The target is (S)-2-haloacid dehalogenase from Sphingomonadales, and the sequence used may be one domain of it: MARPVLVFDVNETLLDIRTLEPLFARWFDDAGAMRRWFAQMVLYSQSLTLAGRYLPFGSIASDVLGMLAAIEDRALPQGAASDLKAASTQLPAHGDVEEGLASLLEQGFRLVTLTNSDSDTQAEQLSNAGIARFFEAQFSVDSVEQFKPATATYRHVATSLQVDISRLAMIACHSWDLLGAAAAGMQPVFIRREGNSQPGFASAGVREVDRIGELAALDW

The binder is a nanobody, numbered sequentially along the chain shown, and its starting sequence is: QVQLQESGGGLVQAGGSLRLSCAASGNISSIIREGWYRQAPGKERELVASIFSDGNTYYADSVKGRFTISRDNAKNTVYLQMNSLKPEDTAVYYCAALTRTPVDSPLILQRPYFYWGQGTQVTVSS

Predicted starting complex, target first:
Amino acid sequence: MARPVLVFDVNETLLDIRTLEPLFARWFDDAGAMRRWFAQMVLYSQSLTLAGRYLPFGSIASDVLGMLAAIEDRALPQGAASDLKAASTQLPAHGDVEEGLASLLEQGFRLVTLTNSDSDTQAEQLSNAGIARFFEAQFSVDSVEQFKPATATYRHVATSLQVDISRLAMIACHSWDLLGAAAAGMQPVFIRREGNSQPGFASAGVREVDRIGELAALDW
Amino acid sequence: QVQLQESGGGLVQAGGSLRLSCAASGNISSIIREGWYRQAPGKERELVASIFSDGNTYYADSVKGRFTISRDNAKNTVYLQMNSLKPEDTAVYYCAALTRTPVDSPLILQRPYFYWGQGTQVTVSS
């Protein structure tokens, strides 16, 4: 059986979003506000898709930041949204990513991405993190204007690559992404990243790894 | 293409040092990672150390602290400095390069290729 094409989620899966925590510690006196903000971004991205609407992920990020500040009775400094955007394009890759991706290429895997971020943001993020060169293609939900886990996002990857969707594997640290990928016919793989775990209803039949390089050892 | 030529192998007593060299020629601008691998008789080939075009380096746990990988960009040569050598370091050492070559395609940006040197024997006597 030919090796699958590996489709990587980007934010948190490849790029360490914990480097945003100092901003949220300053704005909210609680680094944990970063996690609440990220959860609300995902909630509203999915809500917009279900309601038949679309806004770029970065616009949702800014509006949700303002919403969270209002809820938590915080005054954001002027330029907070710009600072968040700048920091979001400078996220470092996790320590296992660079060598892990190179090892996967050595083993004959094809590597692409699928992100909720718009195409320009993803290109900047992957370039700044020094990992763009490992991916033969970079996919964004902006091509279908629906957020993950909408089926259209996963089908877009398969159609664009002209590969049967059953020969794609979705690699993510977010179970909601893997649920969508599996429902669309991809092979789901969970990668453990701090702050994330699979709920019991989503974990059956989903293979798990701790590091990118371990993907090569799975029974494909 | 890329061509890789290793040198510097040989016989050394335990506790000694060797420096391996890997000179690259051809389309060297396409190289994104160079690595040293080794294969002992009856064992699988394993990565020992790697260096990326951005300068980041990675090491197998078994050699961390004893081996150092480096690159001389002027000579297009990667070195593996091996100190405190042990009999279990005995193997054929291979230089390898991972490259990315642009593809003229609307969706496929680039394709990987992987190139190997011929190998150089390192033997560590007890």
């Amino acid at each position: 059986m030919a090796r699958p094409v590996l489709v990587f989620d980007v934010n948190e899966t490849l790029l360490d979003i914990r480097t945003l925590e100092p901003l949220f510690a300053r704005w909210f006196d609680d680094a944990g506000a970063m996690r609440r903000w990220f959860a609300q971004m995902v909630l509203y991205s999915q809500s917009l898709t279900l309601a038949g609407r679309y806004l770029p992920f970065g616009s949702i990020a800014s509006d949700v930041l303002g919403m969270l500040a209002a809820i938590e009775d915080r005054a954001l400094p002027q330029g907070a949204a710009s600072d968040l955007k700048a920091a979001s394009t400078q996220l470092p890759a996790h320590g296992d990513v660079e060598e892990g991706l190179a090892s996967l290429l050595e083993q004959g895997f094809r590597l692409v991405t699928l992100t909720n971020s718009d195409s320009d943001t993803q290109a900047e993020q992957l370039s700044n993190a020094g990992i763009a060169r490992f991916f033969e293609a970079q996919f964004s939900v902006d091509s279908v204007e629906q957020f993950k886990p909408a089926t259209a996002t996963y089908r877009h990857v398969a159609t664009s690559l002209q590969v049967d969707i059953s020969r794609l594997a979705m690699i993510a640290c977010h179970s909601w992404d893997l649920l969508g990928a599996a429902a669309a016919g991809m092979q789901p793989v969970f990668i453990r990243r701090e702050g994330n775990s699979q709920p019991g209803f989503a974990s059956a039949g989903v293979r798990e790894v701790d590091r990118i390089g371990e993907l090569a050892a799975l029974d494909w | 293409q890329v061509q890789l030529q290793e040198s510097g192998g040989g016989l050394v007593q335990a506790g000694g040092s060797l420096r391996l060299s890997c000179a690259a020629s051809g389309n060297i601008s396409s190289i994104i990672r160079e690595g040293w691998y080794r294969q002992a008789p009856g064992k699988e080939r394993e990565l020992v150390a790697s260096i990326f075009s951005d300068g980041n380096t990675y090491y197998a746990d078994s050699v961390k602290g004893r081996f150092t990988i480096s690159r001389d960009n002027a000579k297009n040569t990667v070195y593996l400095q091996m100190n405190s050598l042990k009999p279990e370091d005995t193997a054929v050492y291979y230089c390898a390069a991972l490259t990315r070559t642009p593809v003229d395609s609307p969706l496929i940006l680039q394709r990987p290729y992987f190139y190997w040197g011929q190998g150089t024997q390192v033997t560590v006597s007890s």

Everything said here about structure and binding is inferred by computation; none of it has been observed in an experiment.

## Variant 1: L107Q/L109F

The starting binder is altered by L107Q/L109F. Its predicted grip on the target is thereby greatly loosened. Both positions are in CDR3. In the starting design, L107 rests against the target's S160, while L109 forms a backbone-to-backbone hydrogen bond with the target's E136. The model finds no reliable placement for the variant, so its new contacts cannot be read. One possible reason is that Q107 gives up leucine's apolar character. The two mutations arrive together, so neither can be blamed alone.

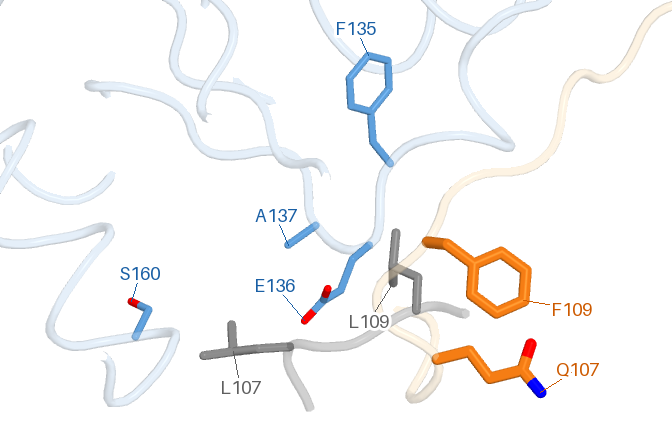
Close-up of L107Q/L109F with target residues F135, E136, A137 and S160; the old side chains are gray, the new ones orange and the target's residues blue. Dashes in these pictures mark polar contacts in a single prediction; the text follows the consensus of the predictions, so the two can differ.

## Variant 2: S53D/L109A

Relative to the best design so far, still the starting one, S53D/L109A is predicted to strongly disfavor complex formation with the target. S53, in CDR2, makes only slight contact with the target's R133. An acid there might be expected to suit that arginine, so the old contacts do not explain a loss at this position. At 109, alanine could in principle keep the backbone bond to E136, but it has much less apolar surface than leucine, which may be part of the problem. The binder's position on the target is no longer well defined.

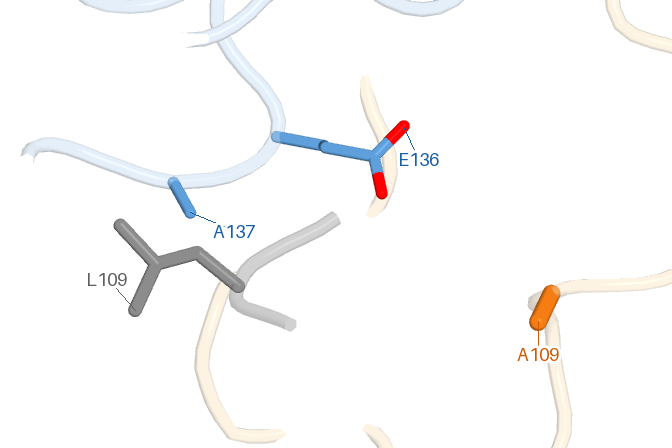
Close-up of L109A, laid onto the earlier design's pose, with target residues E136 and A137.

## Variant 3: I32F/F52L

Relative to the best design so far, I32F/F52L probably binds much worse, according to the model. I32, in CDR1, sits against the target's R133 and F134. F52, in CDR2, covers a wider patch: E98, E99, A102 and F134, all in helices. The variant adds a ring at 32 and removes one at 52, and the predicted docking falls apart. Leucine is apolar too, so the loss may reflect the missing aromatic ring at 52, though I32F could contribute.

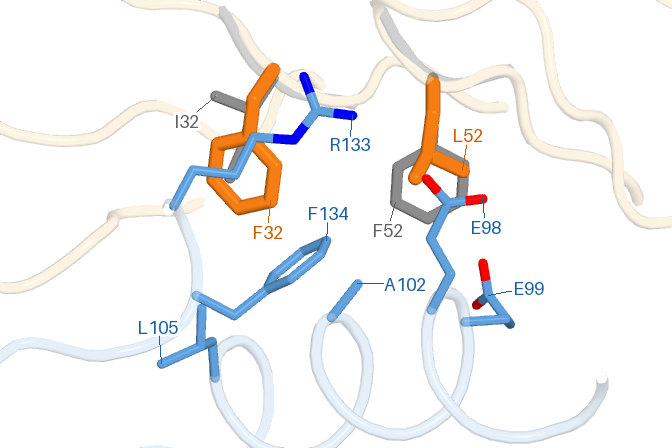
Close-up of I32F/F52L, laid onto the earlier design's pose, with target residues E98, E99, A102, L105, R133 and F134.

## Variant 4: I32K/Y58I

Of the two, the best design so far and the I32K/Y58I variant, the better predicted binder of the target is the best design so far, by a large margin. I32 lies against R133 and F134 of the target. Y58, in CDR2, hydrogen-bonds to the target's E98 and packs against E98 and E99. Lysine at 32 would bring a positive charge close to the positive R133, a likely source of repulsion. Isoleucine at 58 also lacks tyrosine's hydroxyl and ring, and the pair leaves no dependable pose from which to separate the two effects.

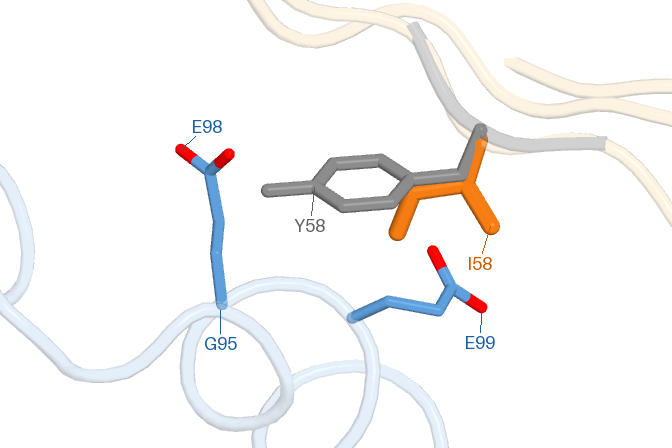
Close-up of Y58I, laid onto the earlier design's pose, with target residues G95, E98 and E99.

## Variant 5: I32L/F52M

I32L/F52M appears to impair binding to the target severely, as modelled. These are gentle substitutions: all four side chains are apolar. I32 still starts from its place on R133 and F134, and F52 from its place across E98, E99, A102 and F134. Yet the variant cannot be positioned with any certainty. Apolar character alone therefore seems insufficient here. As methionine has no ring, the result fits the idea that aromaticity matters at 52, but it does not prove it.

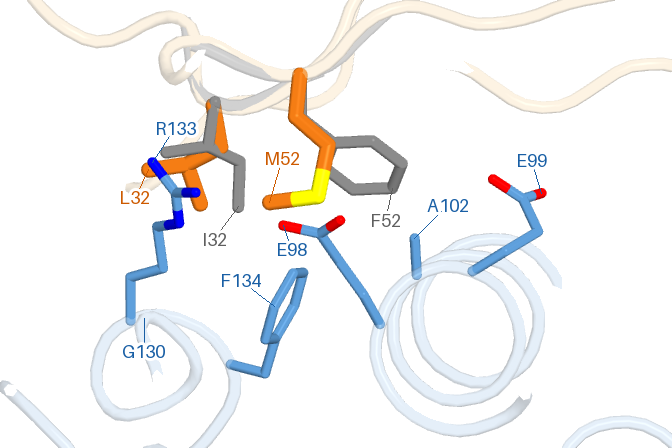
Close-up of I32L/F52M, laid onto the earlier design's pose, with target residues E98, E99, A102, G130, R133 and F134.

## Variant 6: F52D/R100L

The binder is altered by F52D/R100L. Its predicted grip on the target is thereby greatly loosened. F52 has the same broad contact with E98, E99, A102 and F134, while R100, in CDR3, lies along the target's R133. Aspartate at 52 would place a negative charge beside two glutamates, which probably repel it. R100L removes a positive charge at the same time, so its share of the loss is unknown. Once again the modelled complex has no trustworthy arrangement.

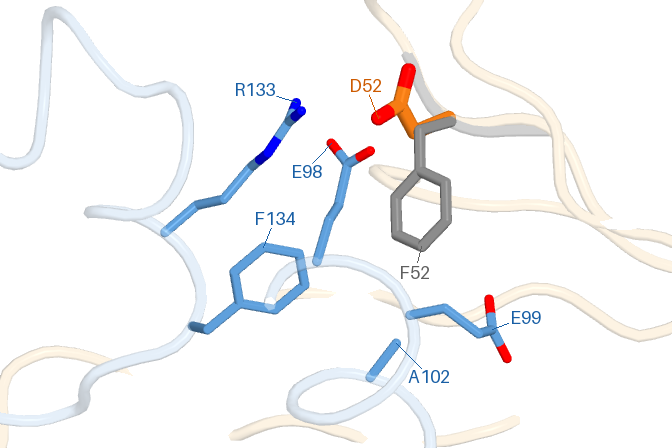
Close-up of F52D, laid onto the earlier design's pose, with target residues E98, E99, A102, R133 and F134.

## Variant 7: I32N/L109V

Relative to the best design so far, I32N/L109V is predicted to strongly disfavor complex formation with the target. The mutations replace the isoleucine that touches R133 and F134, and the leucine whose backbone bonds to E136. Asparagine is polar, so it is probably a poorer neighbor for the ring of F134. Valine is only a little smaller than leucine, and the backbone bond does not obviously explain why it should matter. The model cannot say where this variant would sit.

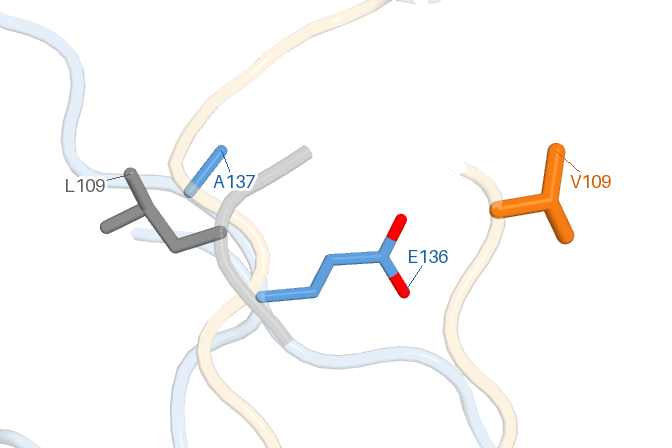
Close-up of L109V, laid onto the earlier design's pose, with target residues E136 and A137.

## Variant 8: L107F/Y113E

Relative to the best design so far, L107F/Y113E probably binds better, by the model's reckoning. Both positions are in CDR3. Residue 107 touches the target's S160 before and after the change, now through an aromatic ring instead of leucine's smaller side chain. Residue 113 has no lasting contact with the target either as tyrosine or as glutamate. The contacts therefore do not explain the gain, and it cannot be assigned to either mutation. The design carrying F107 and E113 becomes the best so far.

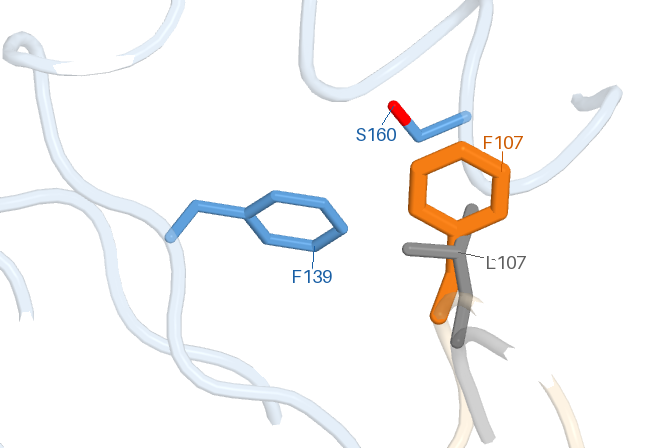
Close-up of L107F with target residues F139 and S160.

## Variant 9: R33Y/Q110R

Of the two, the best design so far and the R33Y/Q110R variant, the better predicted binder of the target is the best design so far, and the gap is large. R33, in CDR1, forms a salt bridge with the target's E99 and packs on A102. Q110, in CDR3, uses its side chain to hydrogen-bond to the backbone of A132 and F135, and also lies on R133. Tyrosine cannot replace the salt bridge, which is a likely cost. Q110R changes a second contact site, and the interface is not recovered in any convincing form.

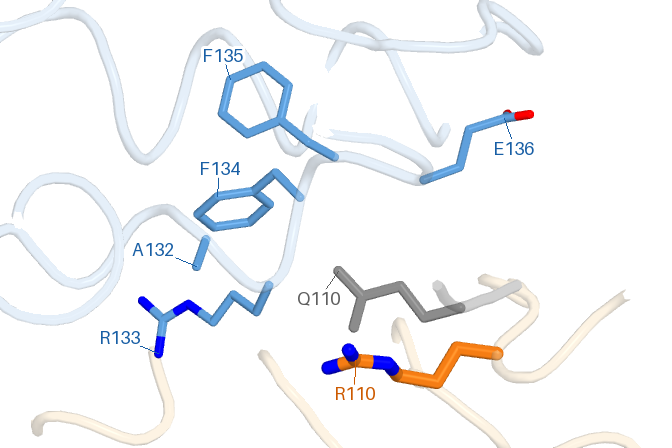
Close-up of Q110R, laid onto the earlier design's pose, with target residues A132, R133, F134, F135 and E136.

## Variant 10: R100E/F107S

R100E/F107S appears to impair binding to the target severely in the prediction. R100 packs along the target's R133, and F107 against S160. Glutamate would seem a better electrical match for R133 than arginine, so simple charge pairing does not account for the result. Serine at 107 is small and polar, and losing the ring there may be what hurts. The paired change leaves this open, and the variant's contacts are too uncertain to help.

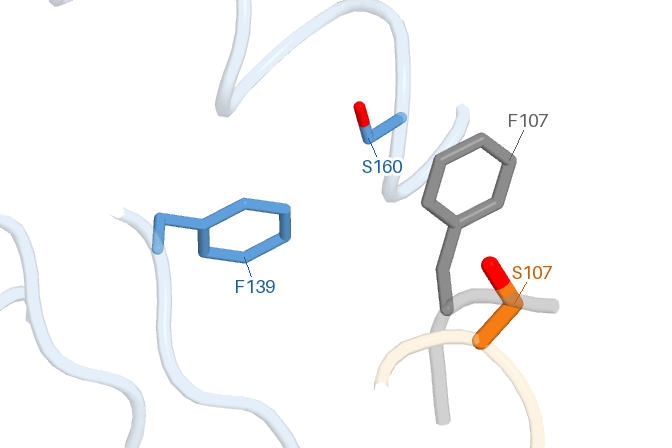
Close-up of F107S, laid onto the earlier design's pose, with target residues F139 and S160.

## Variant 11: S50D/F107W

The binder is altered by S50D/F107W. Its predicted grip on the target is thereby greatly loosened. S50, in CDR2, hydrogen-bonds to the target's E99, and F107 sits on S160. Aspartate in place of the neutral serine would set a negative charge next to E99, so repulsion is a reasonable suspect. Tryptophan keeps an aromatic group at 107 but is larger than phenylalanine. Whether that also costs binding cannot be told from this pair, for which the model offers no firm pose.

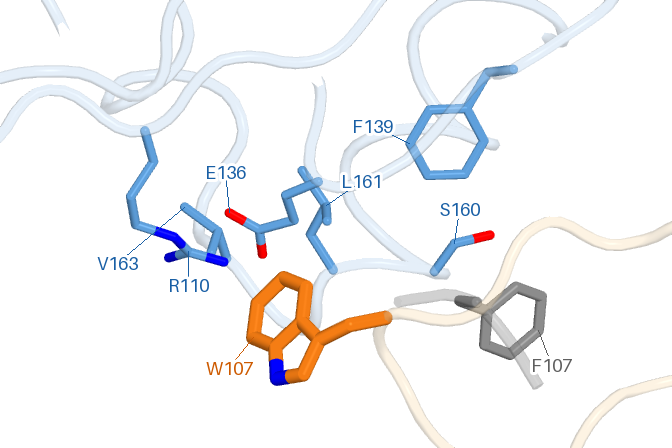
Close-up of F107W with target residues R110, E136, F139, S160, L161 and V163.

## Variant 12: Y58N/F107Q

Relative to the best design so far, Y58N/F107Q is predicted to strongly disfavor complex formation with the target. Y58 hydrogen-bonds to E98 and packs on E98 and E99; F107 packs on S160. Both replacements are polar and neither has a ring, so lost aromatic surface may account for the drop. The mutations touch separate parts of the target and cannot be ranked against each other. No stable binding arrangement emerges.

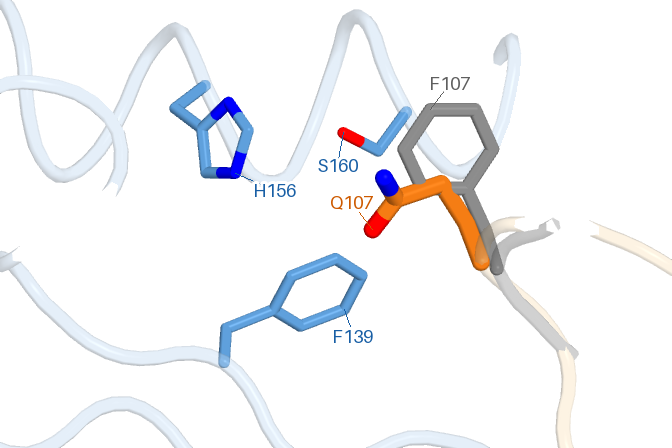
Close-up of F107Q with target residues F139, H156 and S160.

## Variant 13: D54T/I108Y

Relative to the best design so far, D54T/I108Y probably binds better, the model suggests. D54, in CDR2, forms a salt bridge with the target's R133 but also lies near E98, which has the same charge. T54 hydrogen-bonds to E98 instead and packs on G130. In CDR3, I108 packs on E136, whereas Y108 makes a backbone-to-backbone hydrogen bond with it.

Other contacts shift too. The backbones of S29 and I31 now hydrogen-bond to R133, and Y37 hydrogen-bonds to E106. In exchange, L109 no longer packs on Q138, and Q110 loses its hydrogen bond to the backbone of A132 and its packing on R133. Relief of the like-charge clash at E98 may outweigh the lost salt bridge, but I108Y could equally be responsible. T54 and Y108 join F107 and E113 in the best design so far.

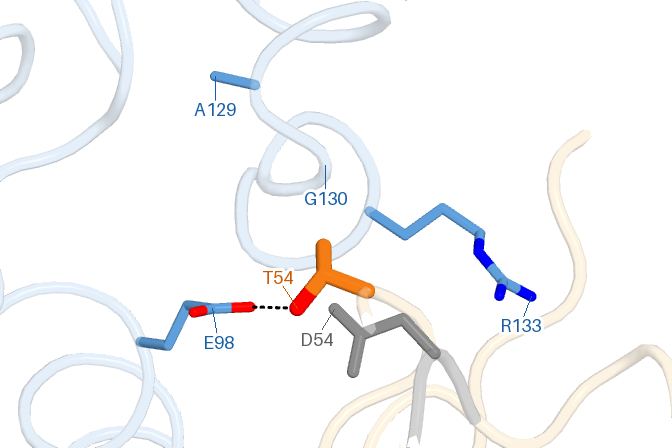
Close-up of D54T with target residues E98, A129, G130 and R133.

## Variant 14: R33N/R100N

Of the two, the best design so far and the R33N/R100N variant, the better predicted binder of the target is clearly the best design so far. R33 holds its salt bridge with E99 and its packing on A102. R100 now does more than before: its backbone hydrogen-bonds to R133, and its side chain hydrogen-bonds to the backbone of R133 and F134. Asparagine is neutral and cannot form the salt bridge at 33, a probable weakness. It is also shorter than arginine at 100, and the joint result is a complex the model cannot place.

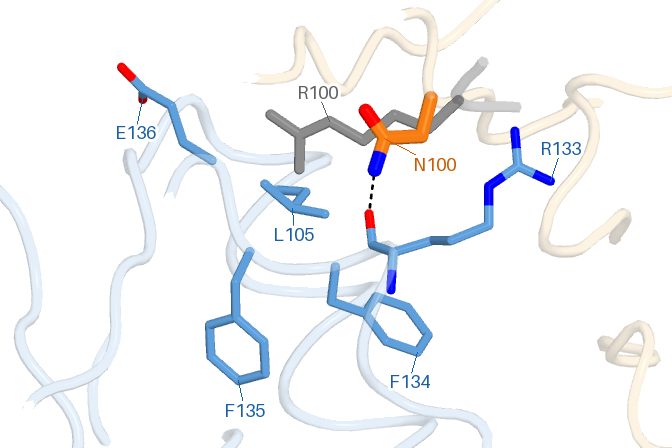
Close-up of R100N with target residues L105, R133, F134, F135 and E136.

## Variant 15: F52V/P106T

F52V/P106T appears to impair binding to the target severely, again as a prediction. F52 still spans E98, E99, A102 and F134, while P106, in CDR3, only grazes E136, A137 and Q138. Valine is apolar but much smaller than phenylalanine and has no ring, so it probably leaves part of that patch uncovered. P106T seems less exposed to the target, but its contribution is untested. The variant's pose is unresolved.

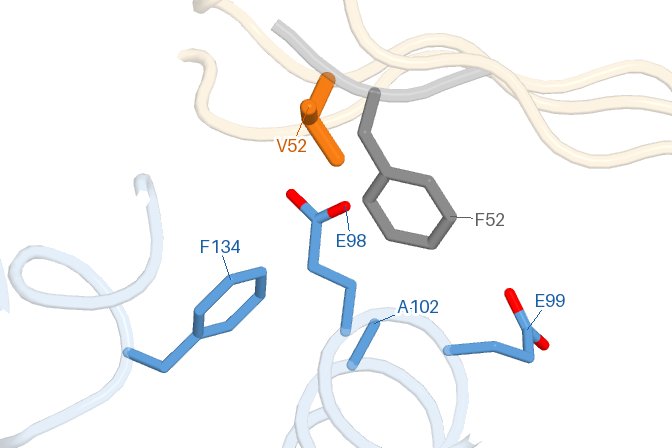
Close-up of F52V with target residues E98, E99, A102 and F134.

## Variant 16: I32F/Y58D

The binder is altered by I32F/Y58D. Its predicted grip on the target is thereby greatly loosened. I32 rests on R133 and F134. Y58 now packs on E99 alone, without its earlier hydrogen bond to E98. Aspartate at 58 would bring a negative charge to that glutamate, so repulsion probably contributes. The effect of phenylalanine at 32 remains hidden behind it, and the modelled binder has no settled position.

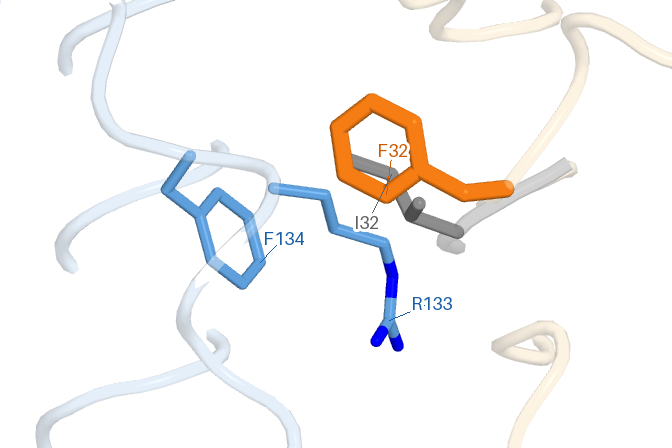
Close-up of I32F with target residues R133 and F134.

## Variant 17: I32W/L98V

Relative to the best design so far, I32W/L98V is predicted to strongly disfavor complex formation with the target. I32 contacts R133 and F134, and L98, in CDR3, contacts A102. Both replacements remain apolar, so a change in polarity is not the explanation. Size may be: tryptophan is much larger than isoleucine, and valine slightly smaller than leucine. Which change matters more is unclear, as the docking is lost for the pair.

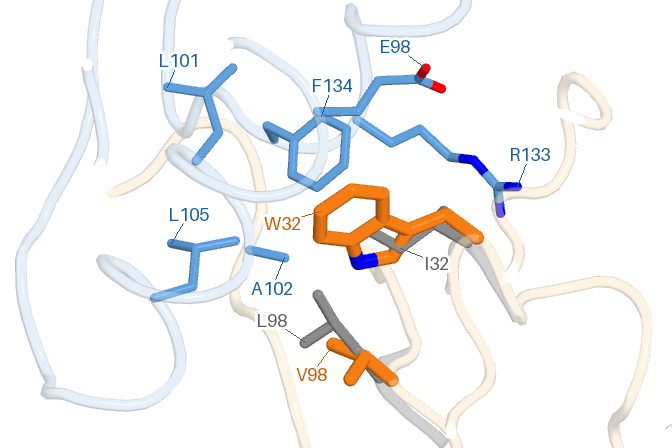
Close-up of I32W/L98V, laid onto the earlier design's pose, with target residues E98, L101, A102, L105, R133 and F134.

## The best design and what the target wants

The best design overall carries D54T, L107F, I108Y and Y113E, and is predicted to bind far better than the starting one: QVQLQESGGGLVQAGGSLRLSCAASGNISSIIREGWYRQAPGKERELVASIFSTGNTYYADSVKGRFTISRDNAKNTVYLQMNSLKPEDTAVYYCAALTRTPVDSPFYLQRPEFYWGQGTQVTVSS

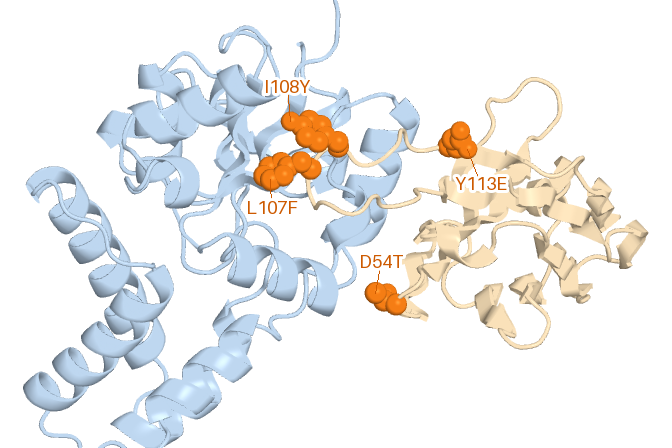
The whole final complex, with the target pale blue, the binder pale orange and the side chains that differ from the start shown as orange spheres.

The predictions favor a binder that answers two neighboring features of this target: the acidic helix surface around E98, E99 and E106, and the stretch from R133 to F139.

On the acidic side, they favor arginine at 33, paired with E99, and an aromatic residue at 52 and 58. At 52, leucine, methionine, valine and aspartate all occur in failed variants. Neutral, hydrogen-bonding residues look suitable at 50 and 54, as S50 and T54 show. Added acids at 50, 52 and 58 are best avoided, since each would face a glutamate.

Along the second stretch, the predictions favor keeping I32, R100 and L109. Every replacement tried at these positions falls in a much weaker variant, even the conservative I32L and L109V. Phenylalanine suits 107, where it packs on A137 and F139 in the final model; glutamine, serine and tryptophan there all accompany losses. Y108 and L109 both join E136 through backbone hydrogen bonds, so the shape of CDR3 probably matters as well as its side chains.

These lessons are tentative, because every variant changes two positions at once. The case is strongest where different partners give the same result, as at 32, 52, 58, 100 and 109. It is weakest for S50D, Q110R, L98V, S53D and P106T, each tried once, and for the separate shares of the four mutations that are kept.